The target is NADH-quinone oxidoreductase subunit NuoE from a Planctomycetota bacterium.

Target sequence: MRQVNALVTPELRAEFDALCGRYPQRRAALLPILHRVQDVHGWISRAAMEEIADYLGIPPVEVQGVVSFYPMLRQEPAGRHIVSVCKNISCDLLGCRELLAAIQGRFGVKPGETSGGGAFTLFAAQCLGACGYGPMMDVDGTYHENLTPEAAVEILEKLR

Starting binder: SREEKIEQMIEYGVYLLGVDPERQKEIYEEAKEEIKDVEDFYEAIYIIHDVIVEAMEEIAEEN

Backbone model:
Amino acid sequence: MRQVNALVTPELRAEFDALCGRYPQRRAALLPILHRVQDVHGWISRAAMEEIADYLGIPPVEVQGVVSFYPMLRQEPAGRHIVSVCKNISCDLLGCRELLAAIQGRFGVKPGETSGGGAFTLFAAQCLGACGYGPMMDVDGTYHENLTPEAAVEILEKLR
Amino acid sequence: SREEKIEQMIEYGVYLLGVDPERQKEIYEEAKEEIKDVEDFYEAIYIIHDVIVEAMEEIAEEN
């Protein structure tokens, strides 16, 4: 017997009801609901996908398809810290590619993966108007700018 | 192929929005146009995400 509402709690369901009310059809809220579940639980488990599917009245395989398509939606437990490096073409010209390469080489992680021991999960994110000069990295919502690869590695080493 | 997977997922993302077929086609074509010269797979997916989210915001404003 599957545990009903273990991950979609009554409090979350109330939020989802409000989200669904914004749209002519409830299923339109799938993407916002997935983001909210990830914000609350850190990732979107198979059980959560099934609870979301039941809530929206759509097949679980369709929820799985959406989660699998979008790389910012995590299907595995995230590390203790969330690290994002800009991958915009403009930021690449400023050295973000070298930053990513150094992180990948030192910690053996690719975008979307979690470092050994669970210290952090790496993402390659688009810059949203906050791209200044120099390479930047976001750690749990705190921006680190004008980074050398060595400085970025040093910051991430402290998260171990 | 990657292109086929992208097209299928744009189509499904637009379908979920629940708007009329003509508007679905418009949003689909916008997403395809935005990524036509984008070579990086993850960059294209992030752009598609943004197009769908923007469409959702427009639909919510009208509802």

Every structure and effect on binding described here is a computer prediction, not a measurement.

What happens with E34K, which reverses a charge in the binder's second helix, where Glu34 has no lasting contact with the target? Predicted affinity decreases sharply, and the starting design remains the reference, the best so far. The variant cannot be reliably placed on the target, which direct contacts do not explain.

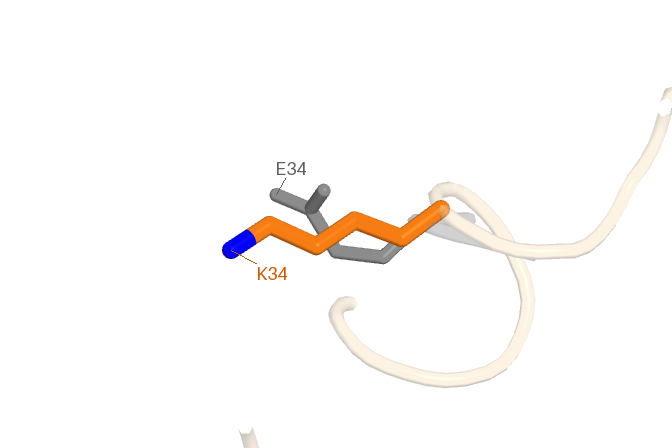
E34K is shown with the old side chain gray and the new orange; target residues, blue in other close-ups, are too distant to appear. In every panel, a dashed line is a polar contact in that particular model; the text goes by what most predictions agree on, which may be fewer bonds.

How do L17Y and I45L fare together, given that binder Leu17 grazes target Ala28 and binder Ile45 rests against target Phe69, Tyr70 and Pro71? The pair ranks far worse and is dropped. No dependable binding position emerges, and neither substitution can be blamed individually.

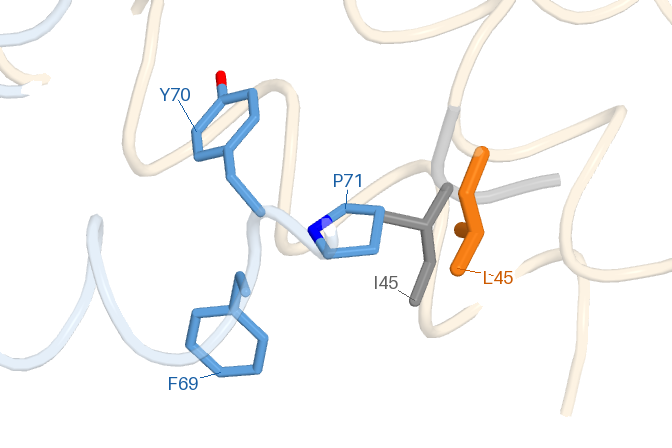
I45L is shown beside target Phe69, Tyr70 and Pro71.

What does Y15F do, removing the hydroxyl from a first-helix tyrosine that lies against target Arg27? The predicted effect is strongly negative, so Tyr15 stays. The binder's placement becomes uncertain. The hydroxyl may matter, although no hydrogen bond from it to the target accounts for this.

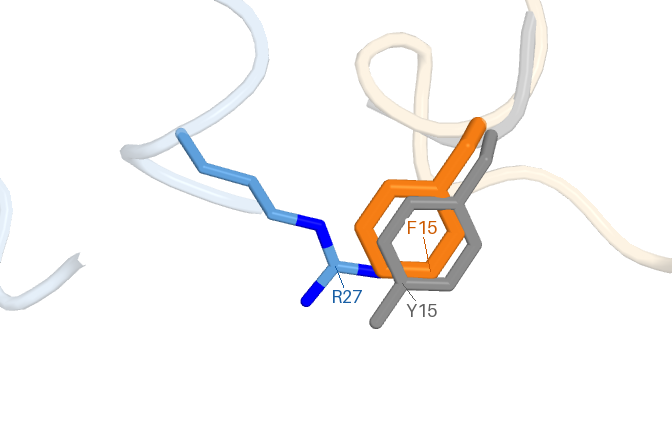
Y15F is shown near target Arg27, with the variant overlaid on the earlier design's pose.

And I59G, which removes a third-helix side chain touching target Pro24? It is predicted to be very harmful and is discarded. The complex has no reliable arrangement, perhaps because glycine both gives up a nonpolar contact and loosens the helix.

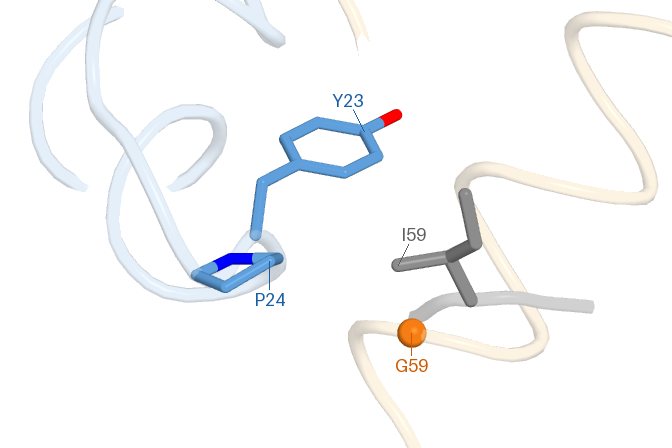
I59G is shown with target Tyr23 and Pro24.

What follows from D40S, in a binder loop where Asp40 forms a salt bridge with target Lys87? The modelled interface improves, and this design becomes the reference. Ser40 has no lasting target partner. Elsewhere, binder Ile6 now meets target Phe69, while binder Tyr15 leaves target Arg27. The binder may settle more favorably without the charge pair.

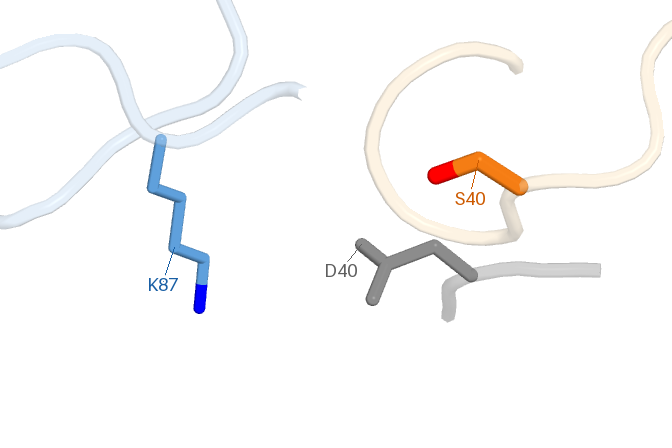
D40S is shown with target Lys87.

Does K5R make a difference, keeping the positive charge where binder Lys5, in the first helix, leans on target Phe69? Predicted affinity increases, and Arg5 joins the reference. It retains the Phe69 contact and adds a hydrogen bond to target Ser68, plausibly through arginine's longer reach and additional donors.

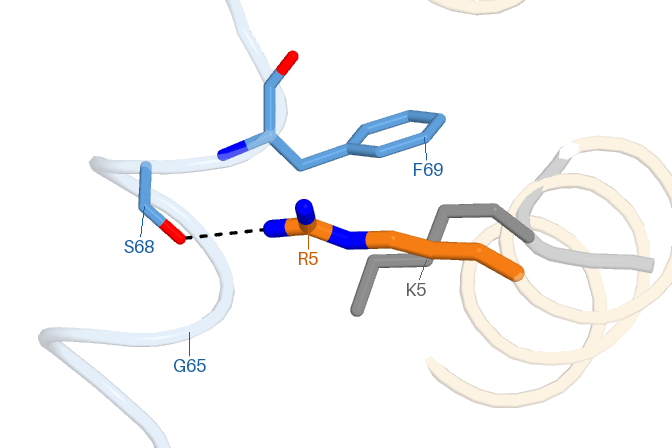
K5R is shown with target Gly65, Ser68 and Phe69.

What about Y12M with Y28R, when binder Tyr12 touches target Val66 and hydrogen-bonds to target Glu62, while binder Tyr28 has no regular target contact? This round ranks worse, leaving the reference unchanged. Met12 touches target Gly65, Val66 and Phe69, Arg28 remains unengaged, and binder Arg5 and Ile6 lose their target contacts. Losing the Glu62 bond may contribute, but the two substitutions are not separated.

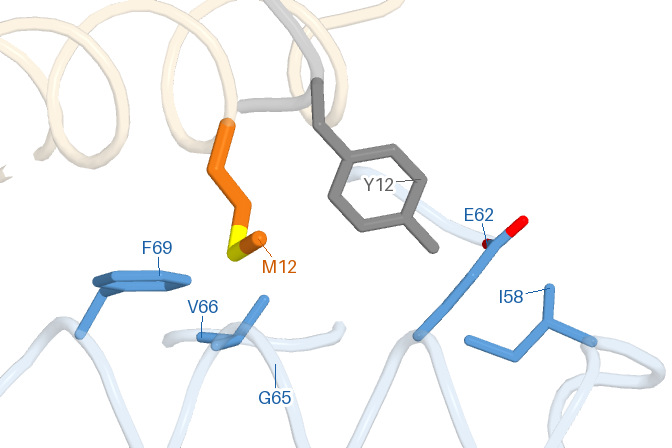
Y12M is shown with target Glu62, Gly65, Val66 and Phe69.

How does the first helix respond to M9L, where binder Met9 sits against target Val66 and Phe69? The modelled interface deteriorates markedly, so methionine is retained. Leu9 keeps Phe69 but trades Val66 for target Tyr70. Binder Arg5 also loses its bond to target Ser68, and binder Ile6 leaves Phe69. Branched leucine probably fits this patch less well than flexible methionine.

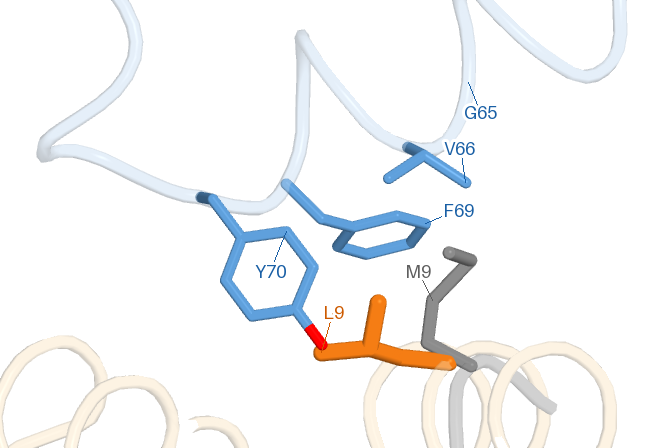
M9L is shown with target Gly65, Val66, Phe69 and Tyr70.

What comes of I45M, at the third-helix position that covers target Phe69, Tyr70 and Pro71? It is predicted to be harmless but no advance, and the reference keeps Ile45. Met45 holds Phe69 and Pro71 without Tyr70, while binder Met9 reaches target Gly65 and binder Ile48 reaches Phe69. These gains may offset the loss.

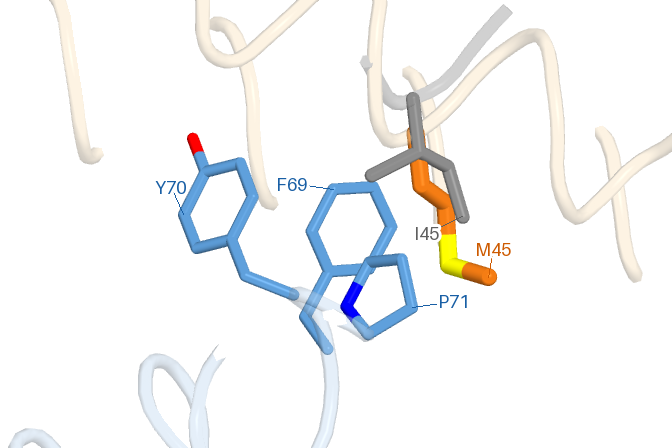
I45M is shown with target Phe69, Tyr70 and Pro71.

And if I45S puts a small polar residue against those same three target rings? The predicted effect is negative, and Ile45 again stays. Ser45 touches only target Pro71, and first-helix contacts shift, with binder Met9 moving from target Val66 to Tyr70. Together with the methionine result, this suggests that the position needs nonpolar bulk.

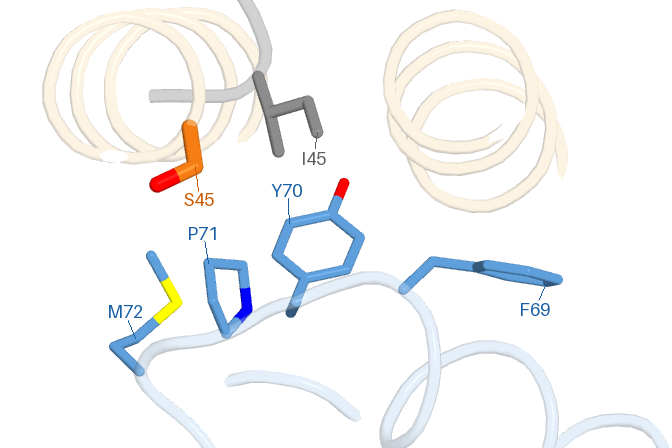
I45S is shown with target Phe69, Tyr70, Pro71 and Met72.

How do I52F and M56L affect the third helix, where binder Ile52 brushes target Leu31 and Tyr70, and binder Met56 contacts target Tyr23 and Pro32? The combination is predicted to be helpful, and both enter the reference. Phe52 only skims Tyr70, whereas Leu56 keeps methionine's partners and adds target Ala28. A backbone hydrogen bond appears between binder Tyr15 and target Arg27 as another disappears between binder Leu16 and target Gln25. Snugger nonpolar packing is a plausible cause, though the credit belongs to the pair.

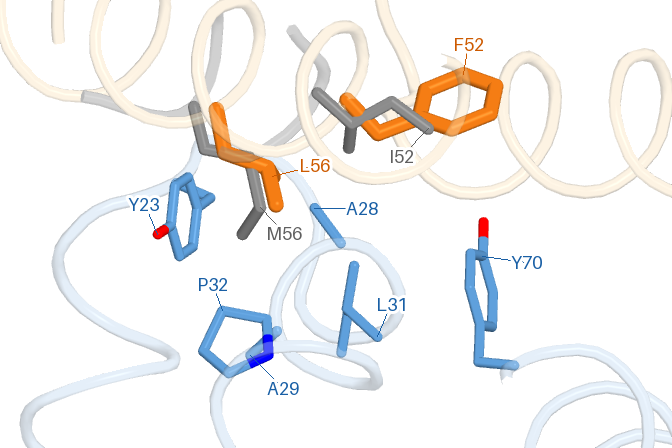
M56L and I52F are shown with target Tyr23, Ala28, Leu31, Pro32 and Tyr70.

What if R5E reverses the charge of binder Arg5, which in the current reference touches target Phe69 without bonding to target Ser68? Predicted affinity is essentially unchanged, and arginine stays. Glu5 also lies against Phe69, suggesting that this contact does not depend on the sign of the charge.

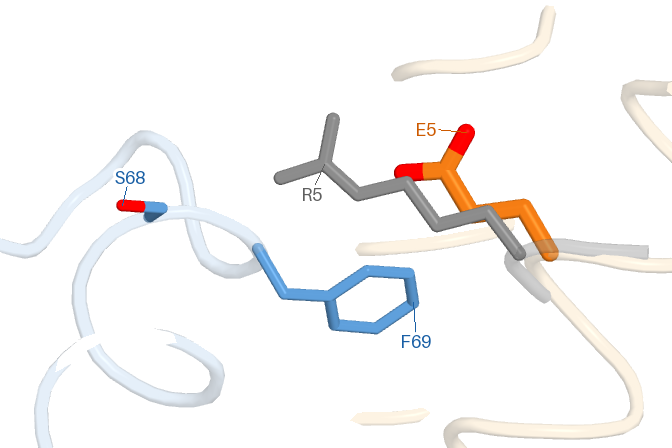
R5E is shown with target Ser68 and Phe69.

Where do L56K and A60L lead, when binder Leu56 meets target Tyr23, Ala28 and Pro32, and binder Ala60 meets target Arg22 and Tyr23? The design ranks far worse and is set aside. With no trustworthy placement, its contacts cannot be read. A charge in a largely nonpolar patch, crowding at position 60, or both could be responsible.

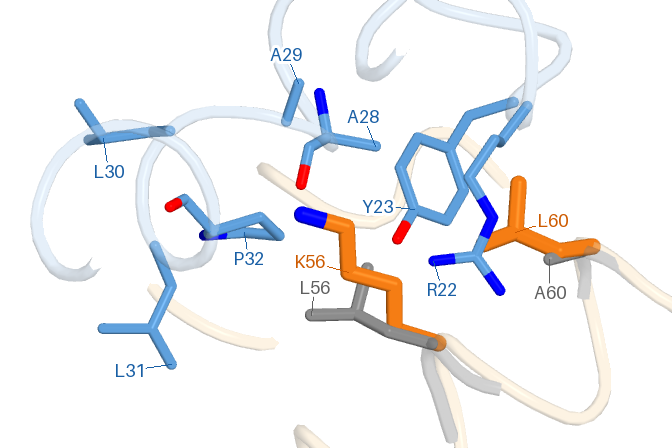
L56K and A60L are overlaid on the earlier design's pose, near target Arg22, Tyr23, Ala28 and Pro32.

What is the effect of L16Y with N63K? Binder Leu16 touches target Arg27 and Leu30 and shares a backbone hydrogen bond with target Ala28. The binder's terminal Asn63 lies along target Arg22, Tyr23 and Pro24, bonding to the Arg22 backbone. Predicted affinity decreases steeply, and neither substitution is kept. Tyr16 preserves leucine's contacts, reaches target Val66 and bonds to target Glu62, which loses its bond to binder Tyr12. Lys63 bonds to the backbone of target Gly21 and Tyr23 but leaves Pro24. This round alone cannot divide the blame.

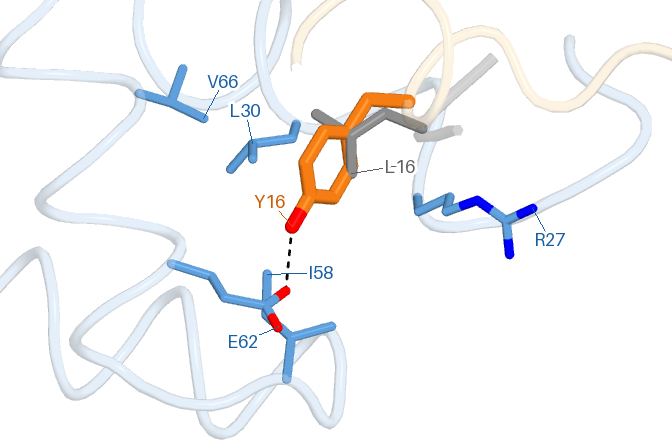
L16Y is shown with target Arg27, Leu30, Glu62 and Val66.

What does L16Y do alone, replacing that leucine beside target Arg27, Ala28 and Leu30? The predicted effect is again strongly negative, so Leu16 stays. Tyr16 once more takes over the target Glu62 bond from binder Tyr12, and binder Met9 loses target Val66, as in the paired variant. Here the Ala28 backbone bond also goes. This substitution suffices for a large loss, probably because the bigger ring displaces its first-helix neighbors.

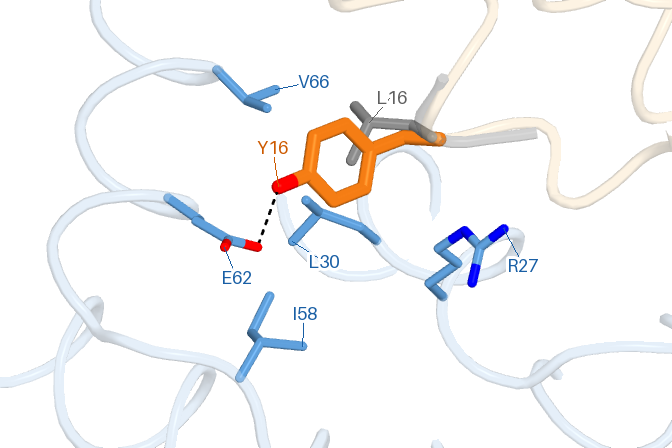
L16Y is shown near target Arg27, Leu30, Glu62 and Val66, with the old binder overlaid on the new pose.

How does R5H compare, putting a compact ring where binder Arg5 meets target Phe69? It ranks about level, and the reference stands. His5 makes only glancing contact with Phe69, which suggests that close packing here is dispensable in this design.

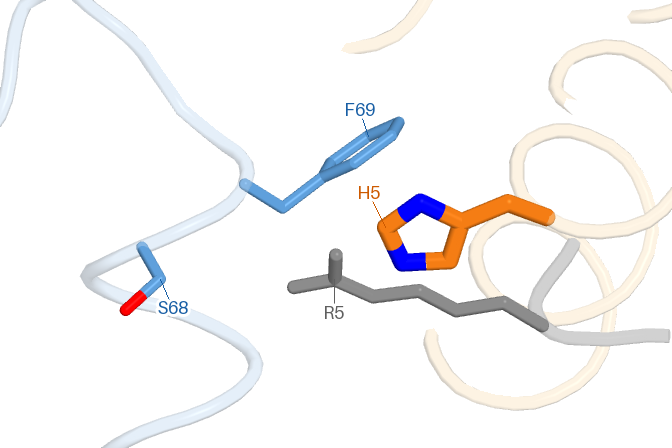
R5H is shown with target Ser68 and Phe69.

The best design overall carries K5R, D40S, I52F and M56L. It ranks far better than the start, and its interface is predicted with confidence.

Final binder: SREERIEQMIEYGVYLLGVDPERQKEIYEEAKEEIKDVESFYEAIYIIHDVFVEALEEIAEEN

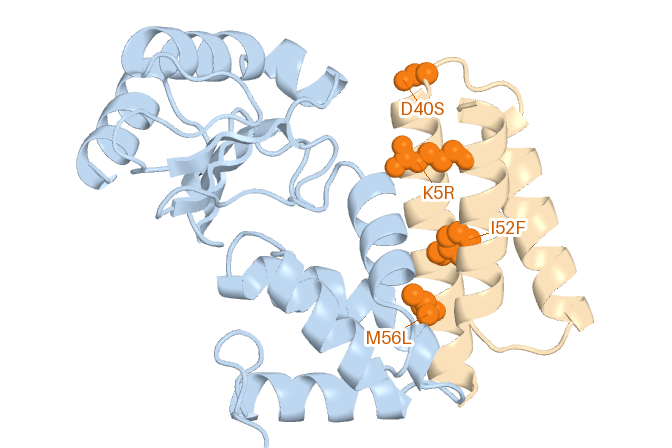
The final complex is shown with the target pale blue, the binder pale orange and the side chains that differ from the start as orange spheres.

The predictions favor a binder whose first and third helices cover the target's nonpolar surface with closely fitted side chains. On the first helix, that means flexible Met9 against target Val66 and Phe69, Tyr12 bonding to target Glu62, tyrosine at position 15 beside target Arg27, and moderately sized Leu16 against target Leu30.

On the third helix, they favor isoleucine or methionine at position 45 over target Phe69 and Pro71, Phe52 paired with Leu56 near target Tyr70 and Pro32 respectively, and nonpolar Ile59 on target Pro24. Binder Tyr42, Tyr46 and His49 also cover the region around target Pro71 and Met72, but remain untested. Position 5 prefers arginine to lysine yet later accepts glutamate or histidine, and position 40 does better with serine than with its salt bridge.

The predictions argue against leucine at 9, phenylalanine at 15, tyrosine at 16, serine at 45, glycine at 59, and Lys56 combined with Leu60. They also disfavor lysine at 34, even though the original residue there makes no lasting contact with the target.